A lysine on a surface loop stands out at this site on an ABM domain-containing protein from Pyricularia. Beside its loop lie helices that mix leucines with charged residues, and a strand carrying a valine and a phenylalanine. The binder is an antibody Fv. Every structure and outcome here is an in silico prediction, not a measurement.

Target: MSTTKVKSQKCTFLVSCTLHHGKTDEYLAVMQRVIEYLSKEEPDFLHIEMMRAEDSPNKITYLEHWAKPVDAVLKTLSSHQQLGEYLKAIEPLLAEKRHVEFLQSFGGPWARTRDGNFSKM

Starting design: VH: EVQLQQSGPELVKPGASVKISCKASGYSKTLYYINWVKQSPEKSLEWIGEMNASRGKTTYNQNFKAKATLTVDQSSSTAYMQLKSLTSEDSAVYYCARLGNIFVLMFNPEVTVWGTGTTVTVSS VL: DIQMTQSPASLSASVGATVTITCRTSENIGYNLAWYQQRQGKSPQLLVYAAILLADGVPSRFSGSGSGTQYSLKINSLQSEDVARYYCQHYYNDIYTFGGGTQLEIK

Predicted starting complex, target first:
């Protein structure tokens, strides 16, 4: 029997941005609003961490985890008109187009979080 | 709304050059990214290149590097494409366009917009 | 370079039918694919972006599907106003590429 499989899965986005010089604080302020919005509106939005390249203050990388497969996340994100407004605010801050990779986590022994306050580290 | 108005039709002789204009108007008139596309009489579409107007950076389809030069004038919100050394194979409709960057966080496809088209006819 | 094959080149179907147009790519391009409709004498218009998302104002009888190397545009309940030429388009590694196009007619 052939099975058409549409299952809930996790997915991970790795996003890289190059900002115009001096725009990092403004970008982070908008992204803080994006993160707050998604945290309130989407229980399947599990995790995000934003990072700056050590030697390039205008290069930002962030990782986000969802408890949905990629296609479901894309449909979810497109349903939020408010996210479109935040993206309009972000576009002039970008010196180059965003780069996005969709990744699958191995899980199990290849993901480990020490108990406690990771964000305080 | 955003509109891209292109210059009118061009009838030119082989070996000549032509410069096509593409003027942006409406709510988002800043030219961040403008693309140019050729549509042959057989209706095939070919991407010519993209101008990143905020950086002054152009990316060309390799097949058009010797044919096309893309420029922009931000003060007038106008993009230009110059085609040189024209032959009958260059006869086509040329579009400017804001082609959608279809990454995960683009929720506003209304920024995807095509110009009105400019017919170039190279008479032999 | 990524090869892109769109099929069929032409398609004729009755009003009310369901039709499917496909694009195949030589490499995995993920969800970086769009579908356009071009009616005779008009500029192309976006139908689908991110392979699967319907653009605003596009009737729900249109749908996009696929990821990776194979993508489909499906039109349910075909209407006479759907007579047009359809193109897939990908963006990957700073390059845009269009499929060869599909002419849809009513028979």
């Amino acid at each position: 029997m052939s099975t058409t499989k549409v299952k809930s899965q996790k997915c991970t986005f790795l996003v890289s941005c190059t900002l115009h010089h001096g725009k990092t604080d403004e970008y982070l302020a908008v992204m803080q609003r994006v993160i707050e919005y998604l945290s309130k509106e989407e229980p399947d939005f599990l995790h995000i961490e934003m990072m700056r390249a050590e030697d390039s203050p205008n290069k930002i990388t962030y990782l986000e985890h969802w408890a949905k497969p990629v296609d479901a996340v894309l449909k979810t994100l497109s349903s939020h008109q408010q996210l479109g407004e935040y993206l309009k605010a972000i576009e002039p801050l970008l010196a180059e187009k965003r780069h996005v990779e969709f990744l699958q986590s191995f899980g199990g022994p290849w993901a480990r979080t020490r108990d406690g306050n990771f964000s305080k580290m | 709304e955003v509109q891209l108005q292109q210059s009118g039709p061009e009838l030119v002789k082989p070996g000549a050059s032509v410069k096509i204009s593409c003027k942006a108007s409406g709510y988002s008139k800043t030219l961040y990214y403008i693309n140019w596309v050729k549509q042959s009489p057989e209706k095939s579409l070919e991407w010519i290149g993209e101008m990143n107007a905020s950086r002054g950076k152009t990316t060309y389809n390799q097949n058009f590097k010797a044919k096309a030069t893309l420029t922009v004038d931000q003060s007038s919100s106008t993009a230009y494409m110059q085609l040189k050394s024209l032959t009958s194979e260059d006869s086509a409709v040329y579009y400017c366009a804001r082609l959608g960057n279809i990454f995960v966080l683009m929720f506003n496809p209304e920024v995807t917009v095509w110009g009105t088209g400019t017919t170039v006819t190279v008479s032999s | 370079d990524i090869q892109m094959t769109q099929s069929p080149a032409s398609l004729s179907a009755s009003v009310g039918a369901t039709v499917t147009i496909t694009c195949r790519t030589s490499e995995n391009i993920g969800y970086n694919l769009a579908w356009y409709q071009q009616r005779q004498g008009k500029s192309p218009q976006l139908l689908v972006y991110a392979a699967i998302l319907l653009a605003d104002g596009v009737p729900s009888r249109f749908s996009g599907s696929g990821s990776g190397t194979q993508y489909s545009l499906k039109i349910n309940s075909l209407q006479s106003e759907d007579v047009a030429r359809y193109y897939c388009q990908h963006y990957y590694n700073d390059i845009y590429t269009f499929g060869g196009g599909t002419q849809l007619e009513i028979k």

Numbering is sequential along each chain. Binder residues are marked HC (heavy chain) or LC (light chain), and unmarked residues belong to the target. The loop lysine is K97.

## Step 1: HC F107L/V111A

In CDR-H3, HC F107 rests against L77, L83, G84 and L87, while HC V111 has no stable contact. With both mutations, the complex is predicted to form far less readily. No reliable pose emerges. A smaller side chain may underfill the leucine patch, but HC V111A could equally disturb the loop.

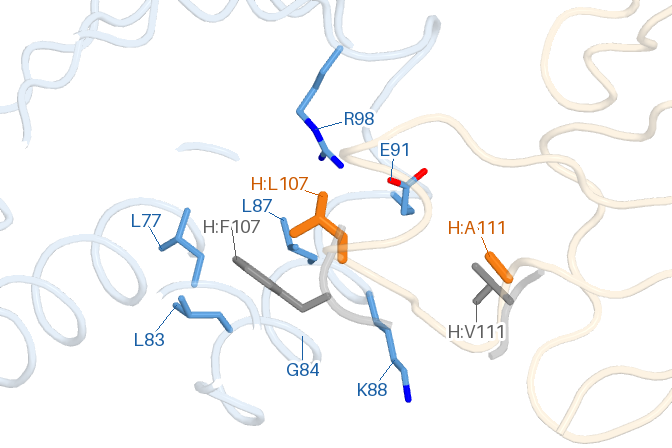
HC F107L/V111A laid onto the earlier pose near L77, L83 and L87, with old side chains gray, new ones orange and target residues blue. Dashes in these pictures mark polar contacts in a single prediction; the discussion ignores those that don't recur across predictions.

## Step 2: HC L105I/M106F/F107L

Of these three, only HC F107 holds a steady contact, on the leucine patch. The variant is predicted to be affinity-enhancing and becomes the working design.

HC F106 now reaches L74 and L77, HC L107 keeps all three leucines, and HC I105 stays uninvolved. The new ring plausibly buries more hydrophobic surface. HC F107L is evidently tolerable in this company, though no mutation is isolated.

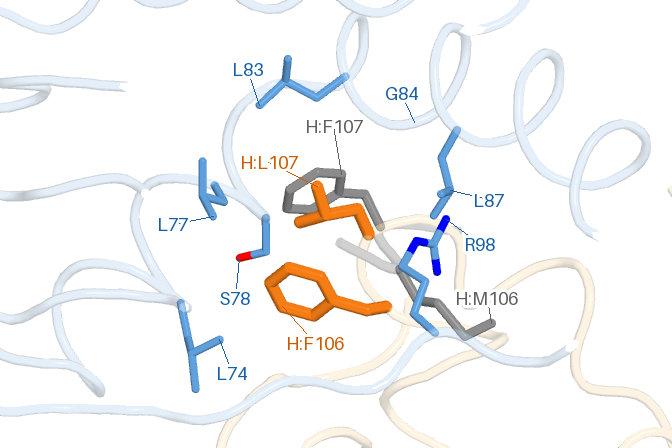
HC M106F/F107L beside L74, L77, L83 and L87.

## Step 3: HC E50Y/F106A

HC E50 forms a salt bridge with K97, and HC F106 covers L74 and L77. For predicted binding, the pair is strongly detrimental. The model finds no dependable pose, probably because the lysine loses its countercharge, the leucines lose their cover, or both.

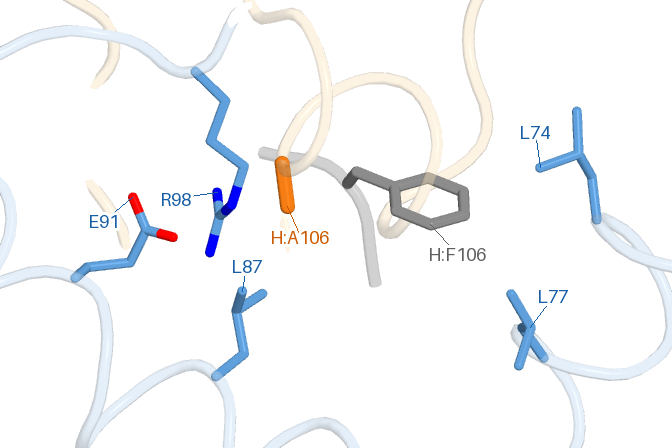
HC F106A near L74 and L77.

## Step 4: HC Y32W/R55W and LC L53E

HC Y32 lies on E91 and P92, HC R55 contacts A95 and pairs with E96, and LC L53 meets L74, K75 and S78. After these mutations, the complex is expected to form much less readily. No pose is trustworthy. The tryptophans may crowd the loop, a salt bridge becomes impossible, and glutamate is a poor partner for L74.

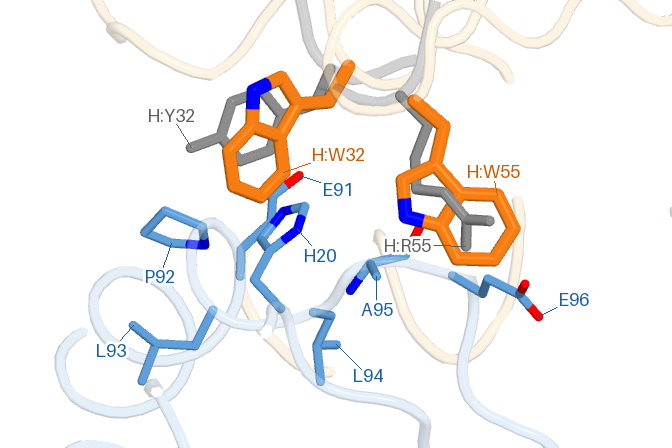
HC Y32W/R55W laid onto the earlier pose near E91, P92, A95 and E96.

## Step 5: HC R55L/N108K and LC Y31L

HC R55 pairs with E96, HC N108 touches L87 and K88, and LC Y31 spans V70, L74 and F102. This variant is modelled as sharply affinity-lowering.

The pose shifts. HC L55 keeps only A95, HC K108 grazes Q81, G84 and E85, and LC L31 only brushes V70 and L74. Losing both a charge pair and a broad aromatic face is a likely cause.

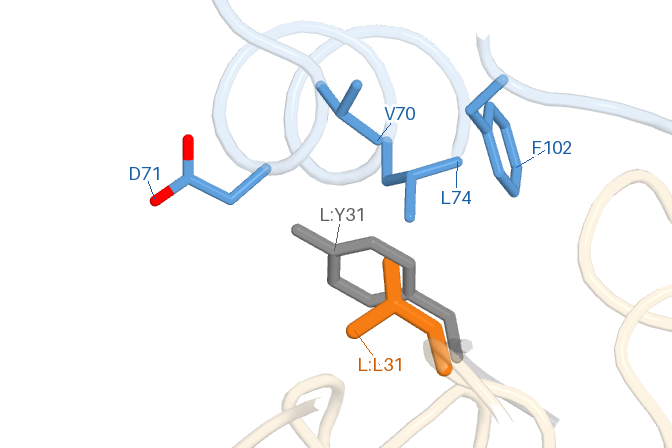
LC Y31L beside V70, L74 and F102.

## Step 6: HC Y32M/F103V

HC Y32 contacts E91 and P92. HC F103 lies along R98, H99 and V100, with a backbone hydrogen bond to R98. The computed effect on binding is about neutral, and the working design stays.

HC M32 keeps both partners, while HC V103 touches K97 instead. Neither ring seems essential, unless the mutations offset each other.

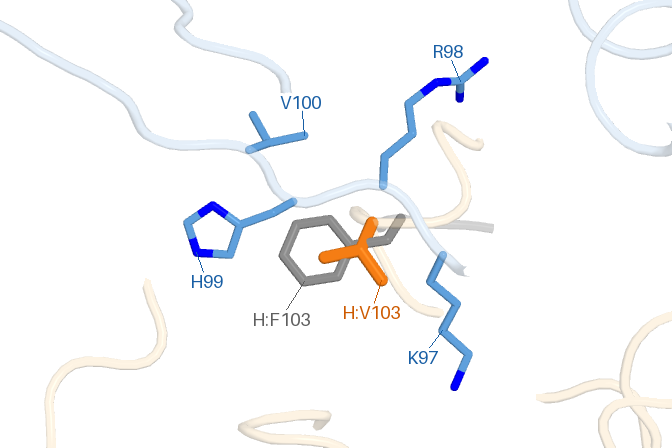
HC F103V beside K97, R98, H99 and V100.

## Step 7: HC Y27Q and LC L53K/Y91L

HC Y27 leans on K88, LC L53 sits against L74, K75 and S78, and LC Y91 both contacts and hydrogen-bonds K97. The mutated binder is predicted to form its complex far less readily. There is no convincing pose to inspect. LC K53 might repel K75, and leucine cannot supply the tyrosine's hydrogen bond.

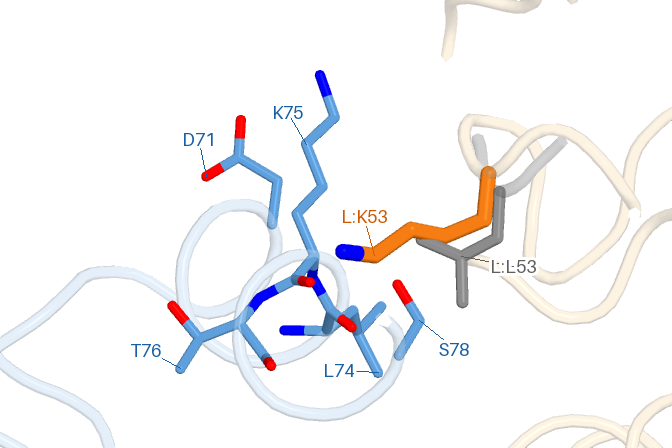
LC L53K laid onto the earlier pose near L74, K75 and S78.

## Step 8: HC Y27E/Y33A

HC Y27 touches K88, while HC Y33 lies against K97 and hydrogen-bonds its backbone. The prediction marks this variant as strongly affinity-lowering.

Neither replacement holds a contact, the pose moves, and HC N52 loses its hydrogen bond to A95. Alanine probably leaves the K97 loop unsupported, though HC Y27E may share the blame.

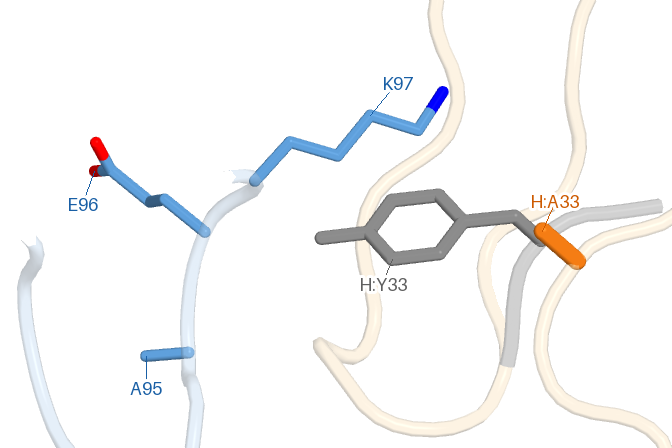
HC Y33A beside A95, E96 and K97.

## Step 9: HC V104E/F106Y

HC V104 contacts K97, and HC F106 sits on L74 and L77. For modelled binding, these mutations are severely detrimental.

The binder adopts a different pose, with HC E104 against L74 and HC Y106 touching L87 and hydrogen-bonding R98. Added polarity seems to suit this largely hydrophobic stretch poorly, even with a new hydrogen bond.

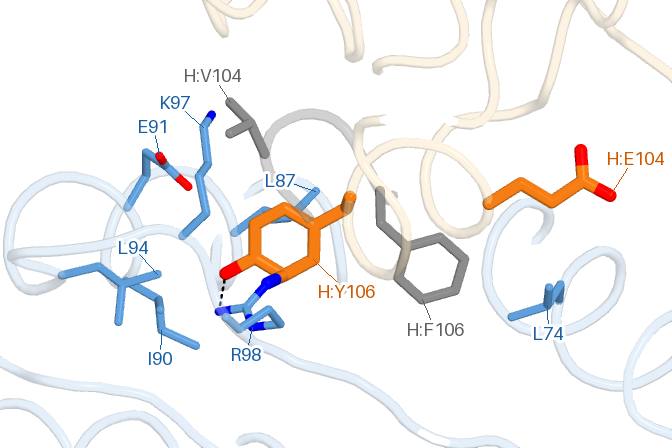
HC V104E/F106Y among L74, L87, K97 and R98.

## Step 10: HC Y32R/Y33M and LC Y49S

The HC tyrosines contact E91/P92 and K97 respectively, while framework LC Y49 just grazes S78. With all three replaced, the complex is expected to form less readily.

HC R32 hardly reaches its partners, and LC S49 has none. HC M33 still lies on K97 but lacks the backbone hydrogen bond, which suggests that packing alone falls short there.

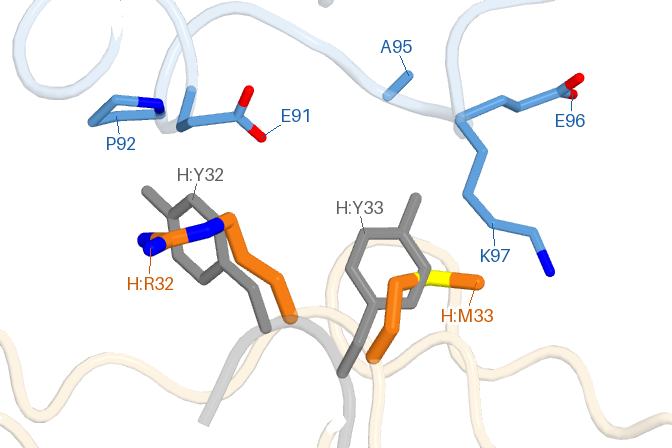
HC Y32R/Y33M near E91, P92 and K97.

## Step 11: HC S54G and LC Y91L/Y96L

HC S54 skims H20, L94 and A95. LC Y91 hydrogen-bonds K97, which LC Y96 touches lightly. The variant is computed to be heavily affinity-lowering.

In a shifted pose, HC G54 only skims H20, LC L96 loses contact, and LC L91 meets K97 without a hydrogen bond. As in step 7, the lysine may be missing its aromatic, polar surroundings.

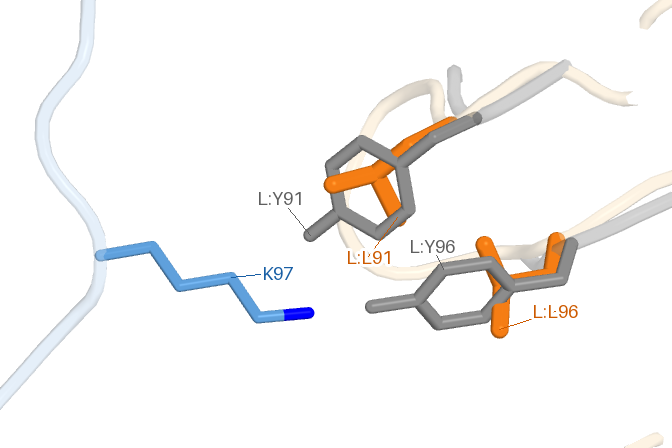
LC Y91L/Y96L around K97.

## Step 12: HC N108K and LC Y92K

HC N108 contacts L87 and K88, whereas LC Y92 has no steady partner. For predicted binding, the pair is beneficial, and it is carried into the working design.

HC K108 lies on G84 and K88 and forms a salt bridge with E85, although HC E110 loses its own with K88. LC K92 makes no stable contact. The new charge pair is a plausible reason, but it is not isolated, and it did not form in the shifted pose of step 5.

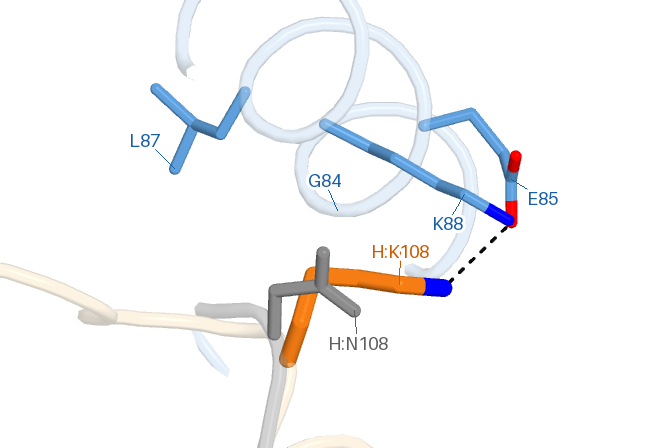
HC N108K beside G84, E85 and K88.

## Step 13: HC Y32F/S54V/L107F

HC Y32 contacts E91 and P92, HC S54 skims H20, L94 and A95, and HC L107 meets L77, S78 and L87. With these mutations, the modelled complex forms less readily.

HC F32 spreads toward L94, A95 and E96, HC V54 settles on H20 and A95, and HC F107 turns to L83, L87 and R98. The E85 salt bridge and HC F103's backbone bond to R98 disappear, so the extra packing may cost polar contacts.

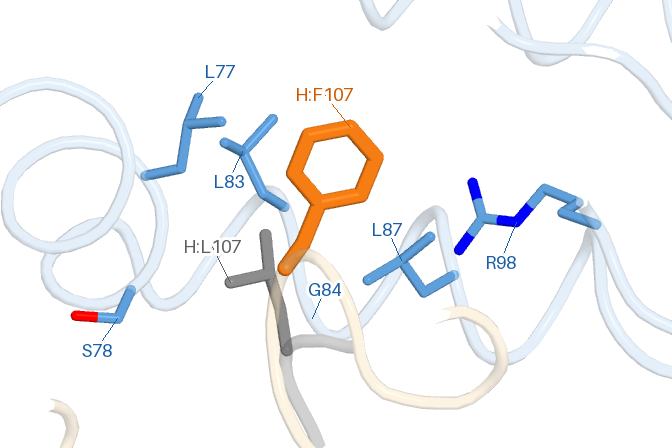
HC L107F among L77, L83, L87 and R98.

## Step 14: HC N101D and LC G30A/I95P

HC N101 only brushes K97, and neither LC residue has a steady contact. This variant is predicted to be affinity-lowering.

HC D101 grazes R98 without a salt bridge, LC A30 reaches F102, and LC P95 stays uninvolved. HC F103 again loses its backbone bond. Altered loop shapes could be responsible, but the contacts leave the cause unclear.

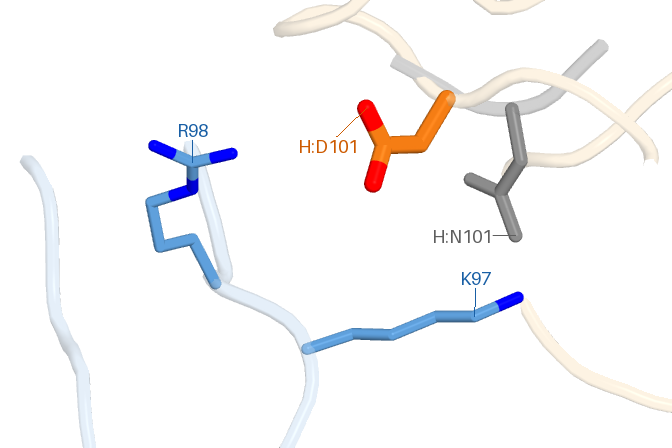
HC N101D near K97 and R98.

## Step 15: HC K29L/I102M

HC K29 has no stable partner, and HC I102 rests on the target's F102. The expected effect on binding is strongly detrimental.

Neither new side chain holds a contact, and the pose shifts, breaking the backbone bond to R98. Branched isoleucine may brace CDR-H3 better than flexible methionine, although HC K29L could also reshape CDR-H1.

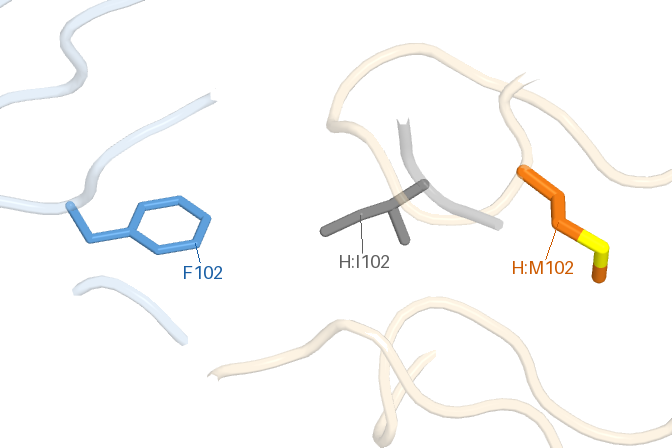
HC I102M near the target's F102.

## Step 16: HC Y32R and LC I52R

HC Y32 lies on E91 and P92, and LC I52 on D71, L74 and K75. With two arginines there, the complex is predicted to form much less readily.

HC R32 keeps only E91. LC R52 gains a salt bridge with D71 but gives up L74 and K75, and the pose shifts. The charge pair apparently cannot repay the lost packing.

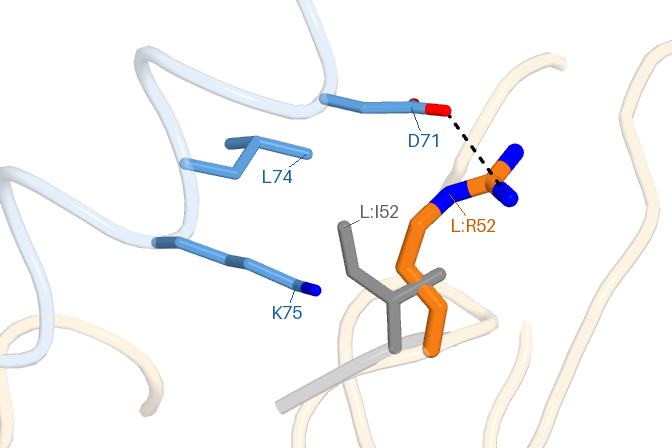
LC I52R beside D71, L74 and K75.

## Step 17: HC R55L and LC Y31F

HC R55 pairs with E96. LC Y31 covers V70, D71, L74 and F102, and hydrogen-bonds D71. The variant comes out as affinity-lowering in the prediction.

Both replacements keep their packing partners, but the salt bridge and hydrogen bond vanish, along with a few contacts elsewhere. At least one of those polar links probably matters.

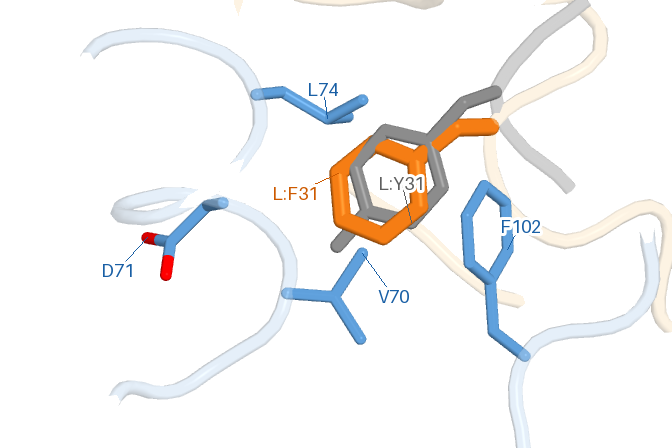
LC Y31F beside V70, D71, L74 and F102.

## What the target wants

The best design overall comes from step 12. It carries HC L105I/M106F/F107L/N108K and LC Y92K, has a confidently modelled interface, and is predicted to bind better than the start.

Final design: VH: EVQLQQSGPELVKPGASVKISCKASGYSKTLYYINWVKQSPEKSLEWIGEMNASRGKTTYNQNFKAKATLTVDQSSSTAYMQLKSLTSEDSAVYYCARLGNIFVIFLKPEVTVWGTGTTVTVSS VL: DIQMTQSPASLSASVGATVTITCRTSENIGYNLAWYQQRQGKSPQLLVYAAILLADGVPSRFSGSGSGTQYSLKINSLQSEDVARYYCQHYKNDIYTFGGGTQLEIK

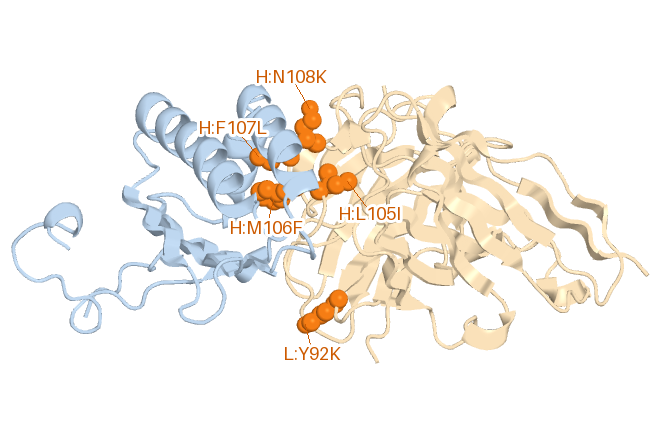
The final complex, with the target pale blue, the binder pale orange and side chains that differ from the start as orange spheres.

Since every step combines mutations, preferences at single positions are inferences. Around K97, the predictions favor an acid at HC E50 and hydrogen-bonding tyrosines at HC Y33 and LC Y91, with HC R55 pairing with neighboring E96.

Over L74, L77 and L87, they favor hydrophobic cover from HC F106, HC L107, LC I52 and LC L53. Nearby, LC Y31 supplies both a ring and a hydroxyl for D71, HC I102 meets F102, and HC K108 offers a positive charge to E85. HC positions 32 and 103 appear more forgiving, accepting methionine and valine together.

The predictions disfavor stripping the tyrosines around K97, putting charges at HC 104 or LC 52 and 53, and trading established polar contacts for extra packing.